The surface that this minibinder covered on its target, a FecR domain-containing protein from an uncultured Desulfobacter species, ran from a greasy N-terminal helix across several strands to a hydrophobic patch bordered by charged residues. All structures and binding outcomes here were computed, and none was measured in an experiment.

Target sequence: MDKKIYLALMAMLTVLPGFTQCGARETDAPVGIVKTLSGQVWIQRGEQRMPAALEMPLMTGDALETGGDAGVGIIFKDNSPLSLGPDSKFIIREFIFEPTKEKFTLIGSVVRGTLTYLSGLINKLKPESVEFRTPSAAISVRGTHLAIEVKEDS

Starting three-helix binder: SDDDFEELMFEIAELFEKLYDKLKEKRENGDDDDDELIIIYFEMYKEEYEALMLLAKKDDDDDDKEEIFKMLFEIRKELKKILEKLDQ

Folding the sequences together gives this model.
Amino acid sequence: MDKKIYLALMAMLTVLPGFTQCGARETDAPVGIVKTLSGQVWIQRGEQRMPAALEMPLMTGDALETGGDAGVGIIFKDNSPLSLGPDSKFIIREFIFEPTKEKFTLIGSVVRGTLTYLSGLINKLKPESVEFRTPSAAISVRGTHLAIEVKEDS
Amino acid sequence: SDDDFEELMFEIAELFEKLYDKLKEKRENGDDDDDELIIIYFEMYKEEYEALMLLAKKDDDDDDKEEIFKMLFEIRKELKKILEKLDQ
Repeated sequence: MDKKIYLALMAMLTVLPGFTQCGARETDAPVGIVKTLSGQVWIQRGEQRMPAALEMPLMTGDALETGGDAGVGIIFKDNSPLSLGPDSKFIIREFIFEPTKEKFTLIGSVVRGTLTYLSGLINKLKPESVEFRTPSAAISVRGTHLAIEVKEDS
Repeated sequence: SDDDFEELMFEIAELFEKLYDKLKEKRENGDDDDDELIIIYFEMYKEEYEALMLLAKKDDDDDDKEEIFKMLFEIRKELKKILEKLDQ
């Protein structure tokens, strides 16, 4: 893209301040949204535990937890989908998506169960900044898909 | 291709501007009761658009332009849906 066109588009967008900060008491903006649900799914946010709902905004630090016949799908702000299968727990450890500052990070912990992740714009812009942690390893995303299973000991 | 790519980028920027003006007007008139989710999507699409601009700037001559074009096309579609909803 031509530098002049890039600068013109940036100028058009700089007059559009964000709305989200005006409505929130917290300094953090949502990092993703719940898109699909089945069965029992819970969101732990700090000390609050609440049932998940479609279109529920997600925050850094949230833990998603699915029951025995449950599943959840979310989409992060970088257009990357993530889903959990039954008996799963996933924690959003860190999420930074600030394209105008070129700051990109996605770190998540898979505590148990199954996770599927499709790469998004963070992976395209800064692939080394996406990491999924399990009890035994840290996993980088190679390619467009990642599937993780963390079994509890029998 | 002959890009339309740059025309699409400017069209989307204008859609953001129109959507911003409508949301601001609704807030000033106290008619913004159900706009919270729309505002979240506005911010998410704006950040996604900014990331796609950055990719297009860094990708002189390469290759990923078709994928970027498809993602921009989806943003345009979604912004038009939101604008139509706000016009009702």

Each mutant was built on and compared with the baseline, the best design up to that point. Changed residues always belong to the binder, and their contact partners to the target.

The first mutant was Glu17Met + Tyr20Leu + Ala51Tyr. In helix 1, Glu17 had grazed target Met12 and Leu16, and Tyr20 had covered Leu16, Pro17 and Phe19; in helix 2, Ala51 had nestled against Phe97, Pro99 and Leu121. It ranked far worse and had no reliable pose. Tyrosine may have been too large for the alanine's space.

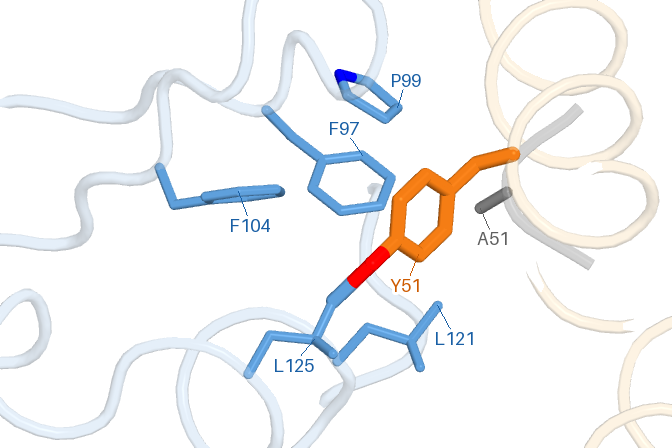
Ala51Tyr is shown near target Phe97, Pro99 and Leu121, with the old side chain gray, the new one orange and target residues blue. Dashes in these pictures mark polar contacts in a single prediction; the description keeps to bonds found in a majority of the models.

Glu17Tyr + Lys24Thr + Glu67Trp altered two marginal helix 1 contacts and helix 3's salt bridge to target Lys124. Predicted binding was much weaker, and the binder's placement became uncertain. Losing the charge pair was one plausible cause.

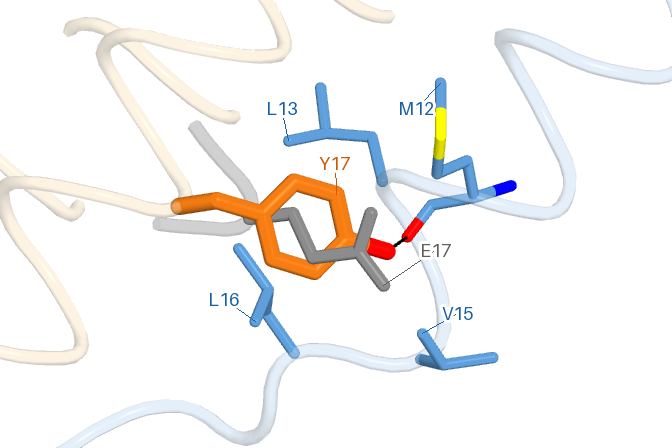
Glu17Tyr appears beside target Met12, Val15 and Leu16.

In Tyr20Ser + Lys24Tyr + Leu54Tyr, Tyr20 was replaced along with two light contacts, Lys24 at target Phe19 and Leu54 near Pro99 and Leu125. The mutant ranked far worse. No dependable pose emerged, perhaps because serine could not cover the nonpolar surface that the ring had.

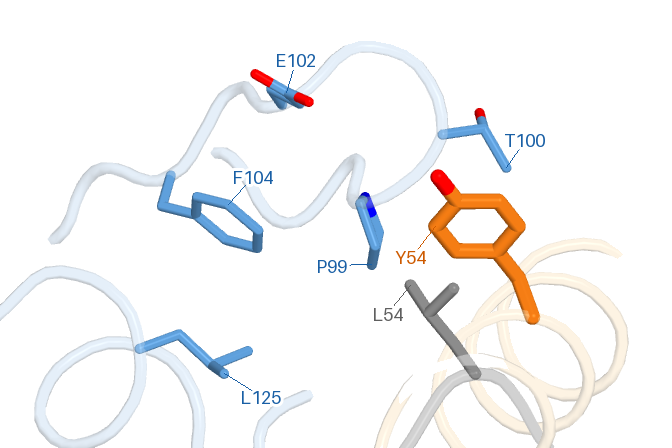
Leu54Tyr is drawn with target Pro99, Phe104 and Leu125.

Glu6Ala + Glu50Asp + Leu54Ile changed Leu54 again, with Glu6, which had touched target Ile5, and Glu50, which had rested on Pro99 and Thr100. The modelled interface deteriorated sharply. Asp50 kept its partners and Ile54 met Pro99 and Leu125, but the binder shifted, and helix 1 lost contacts with Ile5, Leu9 and Met12. That loosening probably contributed.

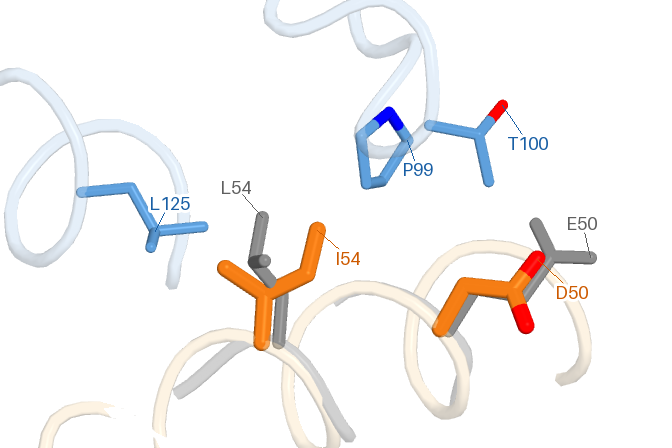
Leu54Ile and Glu50Asp appear near target Pro99, Thr100 and Leu125, with the old binder overlaid on the new pose.

Next came Glu6Gln + Asp31Met + Glu47Ala. Glu6 had touched target Ile5, Asp31 lay in a loop without a stable partner, and Glu47 had formed a salt bridge with Lys77 beside Phe97. This mutant ranked better and became the baseline. Gln6 kept Ile5, Met31 remained unengaged, and Ala47 lay against Lys77 and Phe97. A small nonpolar group may have suited that spot better than a charge, though no change was tested alone.

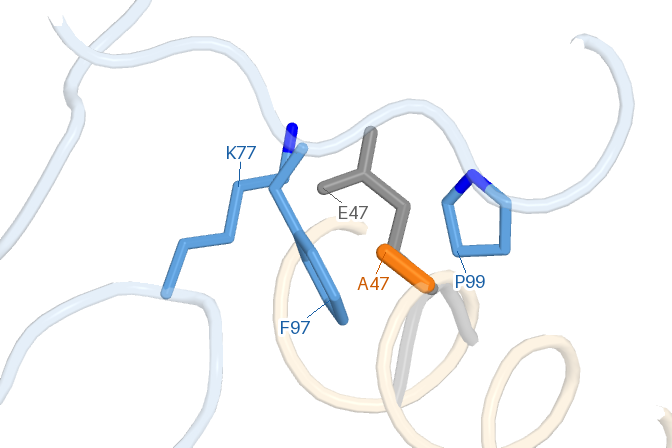
Glu47Ala is shown with target Lys77, Phe97 and Pro99.

Phe5Tyr + Arg27Ala + Lys57Ile replaced residues that had, respectively, brushed target Met1, hydrogen-bonded to the Phe19 backbone and leaned on Tyr6. Predicted binding was weaker. Ile57 added Lys3, and binder Lys58 paired with Glu102, but Tyr5 and Ala27 held nothing steadily. The lost hydrogen bond may have outweighed the gains.

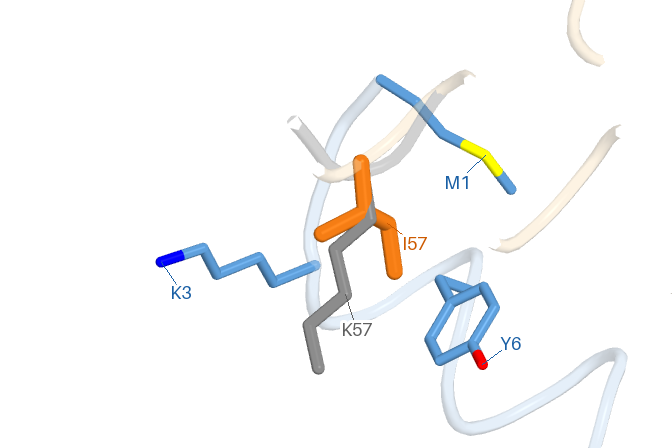
Lys57Ile appears beside target Met1, Lys3 and Tyr6.

Tyr20Leu + Glu43Ile + Ala51Phe revisited the contacts at target Leu16 and Phe97 and included Glu43, which had hydrogen-bonded to the Phe19 backbone. The combination was predicted to be very harmful and left the pose unresolved. Crowding at position 51 was again a suspect, as was isoleucine's inability to make a side-chain hydrogen bond.

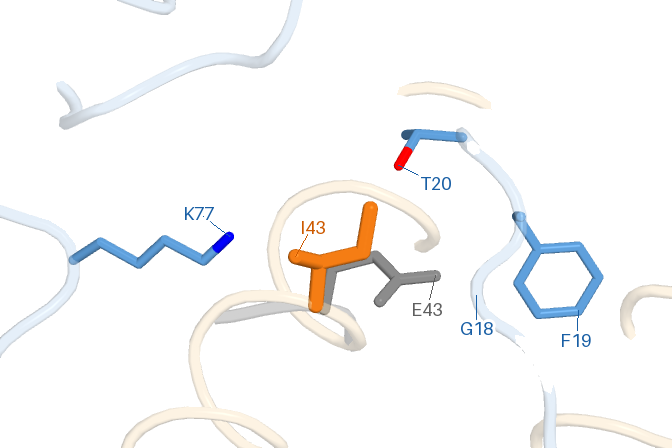
Glu43Ile is overlaid on the earlier pose near target Gly18, Phe19 and Thr20.

Before Ala47Thr + Met53Leu + Met71Ile, Ala47 had touched target Lys77 and Phe97, Met53 had reached Tyr6, Leu9 and Met10, and Met71 had met Asn79 and Leu121. The mutant ranked far worse. Thr47 added Pro99 and Leu53 kept its partners, but Ile71 lost steady contact, possibly because a branched side chain lacked methionine's reach.

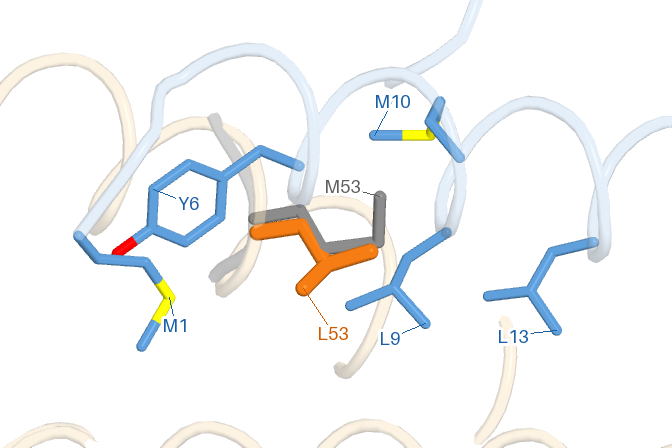
Met53Leu is drawn with target Tyr6, Leu9 and Met10.

Gln6Arg + Tyr20Asp + Glu48Leu altered the contact at target Ile5, the ring over Leu16 and a glutamate lying against Asn79 and Leu121. Predicted binding weakened greatly, with no trustworthy pose. Aspartate's charge was probably a poor match for the nonpolar surface beneath it.

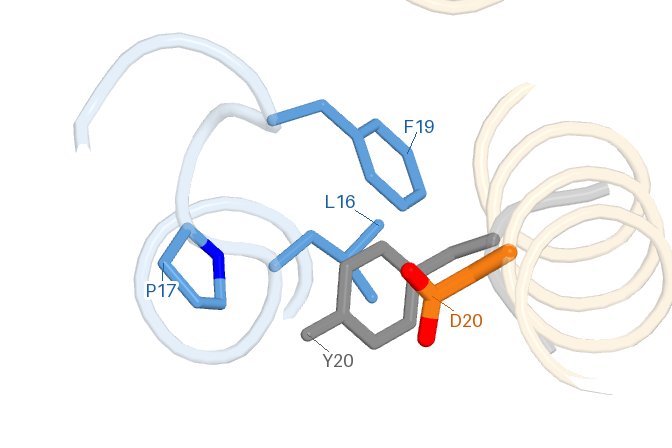
Tyr20Asp is overlaid on the earlier pose beside target Leu16, Pro17 and Phe19.

In Leu23Thr + Phe42Tyr + Lys46Asp, the first two residues had rested on target Phe19, while Lys46 had hydrogen-bonded to the Leu16 backbone. The modelled interface deteriorated badly, and the binder could not be placed with confidence. Added polarity and a reversed charge may both have disturbed this greasy stretch.

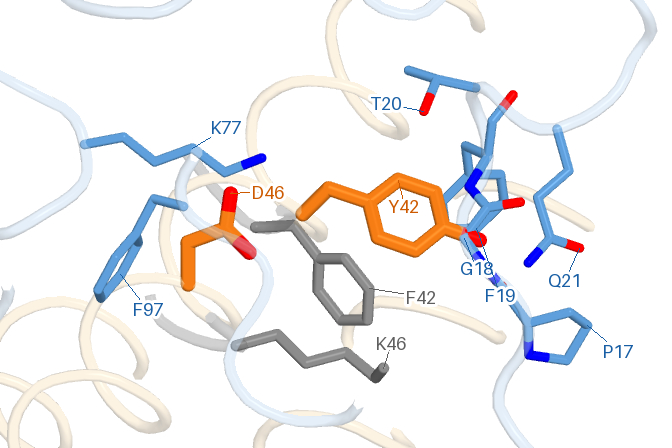
Phe42Tyr and Lys46Asp are overlaid on the earlier pose near target Pro17, Gly18 and Phe19.

Phe10Gln + Met44Phe + Lys46Arg followed. Phe10 had spanned target Ile5, Ala8, Leu9 and Met12, Met44 had touched Ile33 and Lys77, and Lys46 had held Leu16. Predicted binding was stronger, and these changes were carried forward. Phe44 kept its partners and spread onto Pro30, Val31 and Gly32, while Gln10 retained only Ile5 and Arg46 moved to Leu13. Nearby contacts rearranged, with binder Phe42 gaining Leu16. The ring's broader coverage of the strand was a likely benefit, although its effect was not isolated.

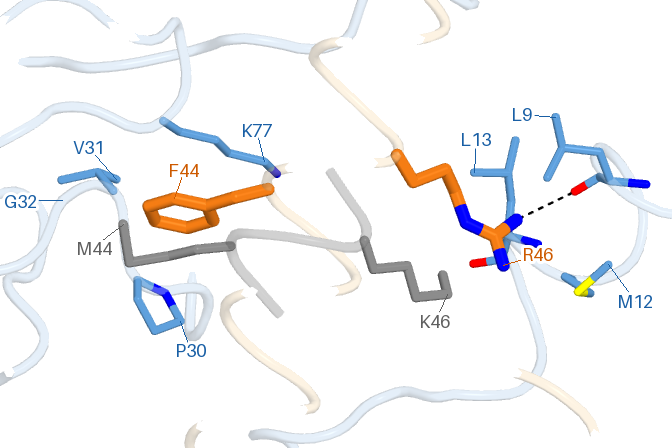
Met44Phe and Lys46Arg are shown with target Leu13, Pro30, Val31, Gly32 and Lys77.

On this baseline, Phe16Tyr + Arg27Lys + Phe42Lys changed rings touching target Leu9 and Leu16, plus an arginine now without a partner. The mutant ranked far worse. The pose moved and none of the new residues made lasting contact, suggesting that the target helix favored fully nonpolar rings.

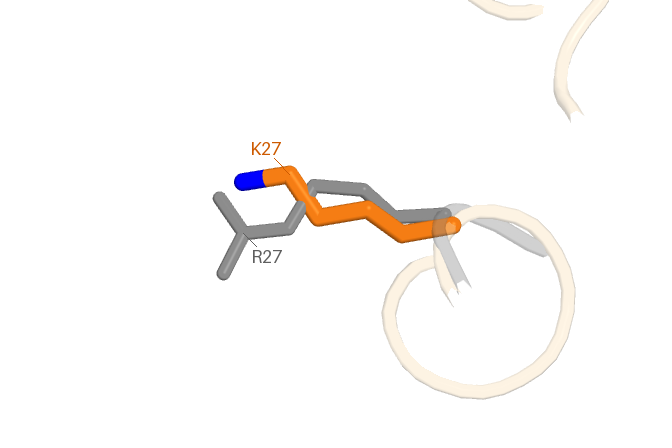
Arg27Lys is shown with the old binder overlaid on the new pose and no target residue close enough to draw.

Tyr20Phe + Phe42Tyr + Ala51Asp involved Tyr20, now on target Val15 and Leu16, Phe42 on Leu16, and Ala51 in the Phe97 patch. Predicted binding fell steeply, and no clear pose remained. Burying a charge at position 51 was a likely cost, though either hydroxyl change could have mattered.

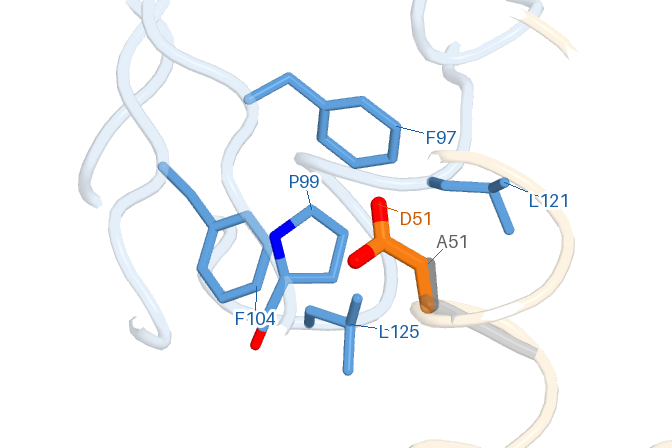
Ala51Asp is overlaid on the earlier pose among target Phe97, Pro99 and Leu121.

For Gln6Leu + Leu54Tyr + Leu55Asp, Gln6 had only skimmed target Met1, Leu54 had touched Pro99 and Leu125, and Leu55 had met Lys124 and Leu125. The changes were predicted to be severely harmful and gave no credible pose. Bulk and charge may have spoiled the leucine packing around Leu125.

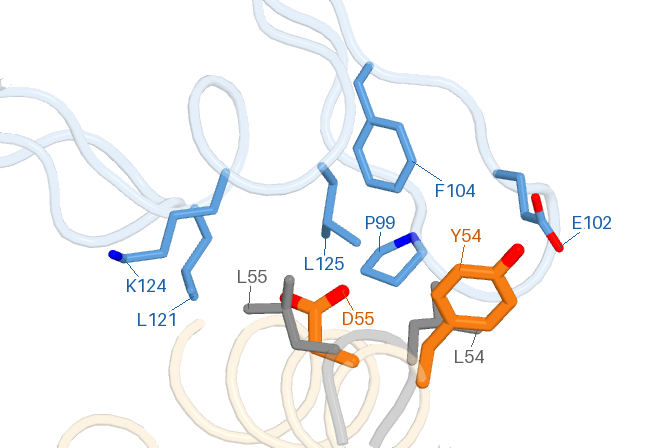
Leu54Tyr and Leu55Asp are overlaid on the earlier pose near target Pro99, Lys124 and Leu125.

Leu23Ser + Tyr41Arg + Glu50Gln came next. Leu23 had no regular partner, Tyr41 had covered target Ile33 while hydrogen-bonding to Lys35 and Glu55, and Glu50 had touched Leu13, Pro99 and Thr100. It ranked worse. Arg41 formed a salt bridge with Glu55 but left Ile33 and sat near the positive Lys35, while Gln50 lost Leu13. Repulsion and lost packing probably outweighed the new bridge.

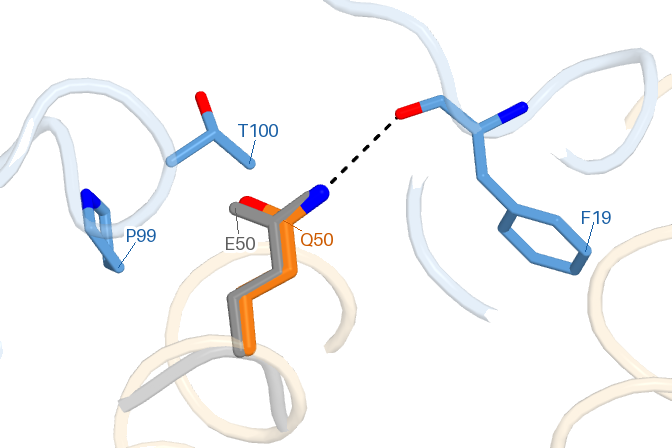
Glu50Gln appears near target Phe19, Pro99 and Thr100, with the old binder overlaid on the new pose.

Phe16Trp + Lys58Ile + Glu67Pro replaced the ring on target Leu9, an unengaged lysine and the partner of Lys124. The modelled interface deteriorated greatly, leaving the pose in doubt. Proline removed the charge and may also have distorted helix 3.

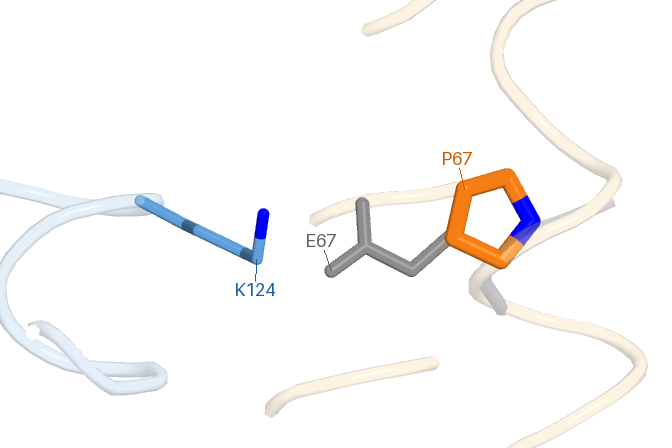
Glu67Pro is overlaid on the earlier pose beside target Lys124.

In Gln10Tyr + Arg46Ile + Ala51Tyr, the old residues had touched target Ile5, Leu13 and the Phe97 patch, respectively. This mutant ranked far worse and lacked a reliable placement, again consistent with too little room for a ring at position 51.

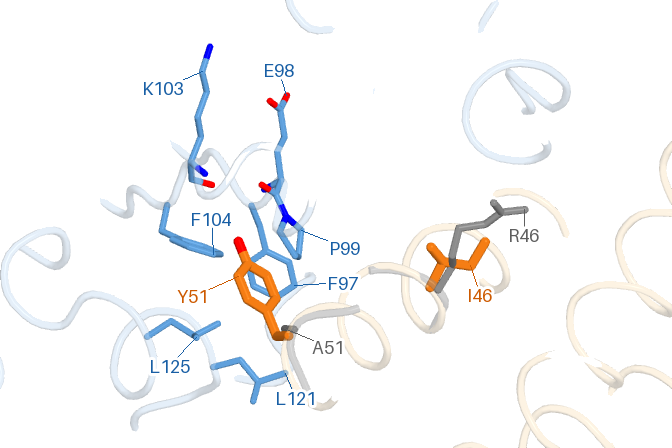
Ala51Tyr and Arg46Ile are overlaid on the earlier pose with target Phe97, Pro99 and Leu121.

Gln10Gly + Glu14Leu + Phe44Glu changed the contact at target Ile5, a glutamate without a partner and the ring covering Pro30 through Ile33. Predicted binding was far weaker, with no convincing pose. Glutamate probably suited the nonpolar strand poorly, and glycine may have destabilized helix 1.

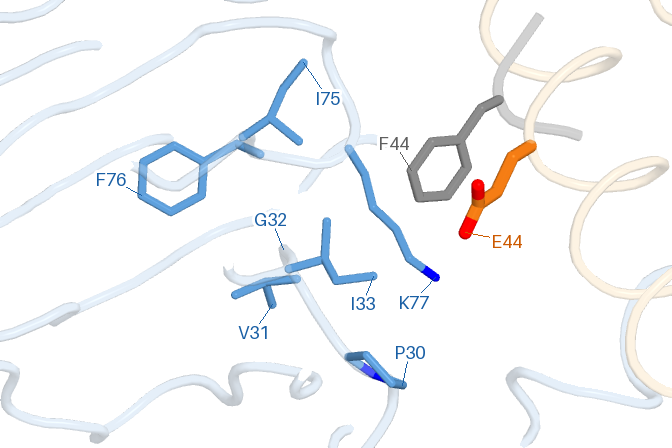
Phe44Glu is drawn with target Pro30, Val31, Ile33 and Lys77.

The best design overall was therefore Glu6Gln + Phe10Gln + Asp31Met + Met44Phe + Lys46Arg + Glu47Ala. It ranked far better than the start, and its interface was predicted with confidence.

Final sequence: SDDDFQELMQEIAELFEKLYDKLKEKRENGMDDDDELIIIYFEFYRAEYEALMLLAKKDDDDDDKEEIFKMLFEIRKELKKILEKLDQ

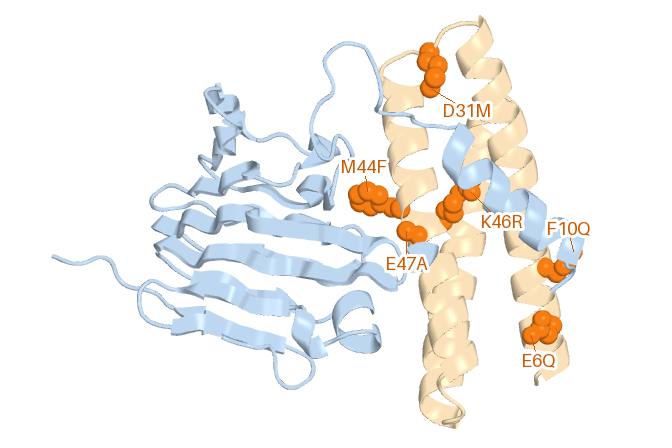
The final complex is shown with the target pale blue, the binder pale orange and side chains differing from the start as orange spheres.

Because changes came in threes, preferences at single positions remained inferences. The predictions favored an interface carried by binder helix 2: a ring at position 44 over target Pro30 through Ile33, tyrosine at 41 between Lys35 and Glu55, small alanines at 47 and 51 against Phe97, and leucines at 54 and 55 around Leu125. They also favored keeping binder Phe16, Tyr20 and Phe42 on the target's greasy N-terminal stretch, Met71 reaching Leu121, and Glu67 opposite Lys124. They argued against bulk at position 51, new charges on the nonpolar patches, a positive charge beside target Lys35, and proline or glycine within the helices.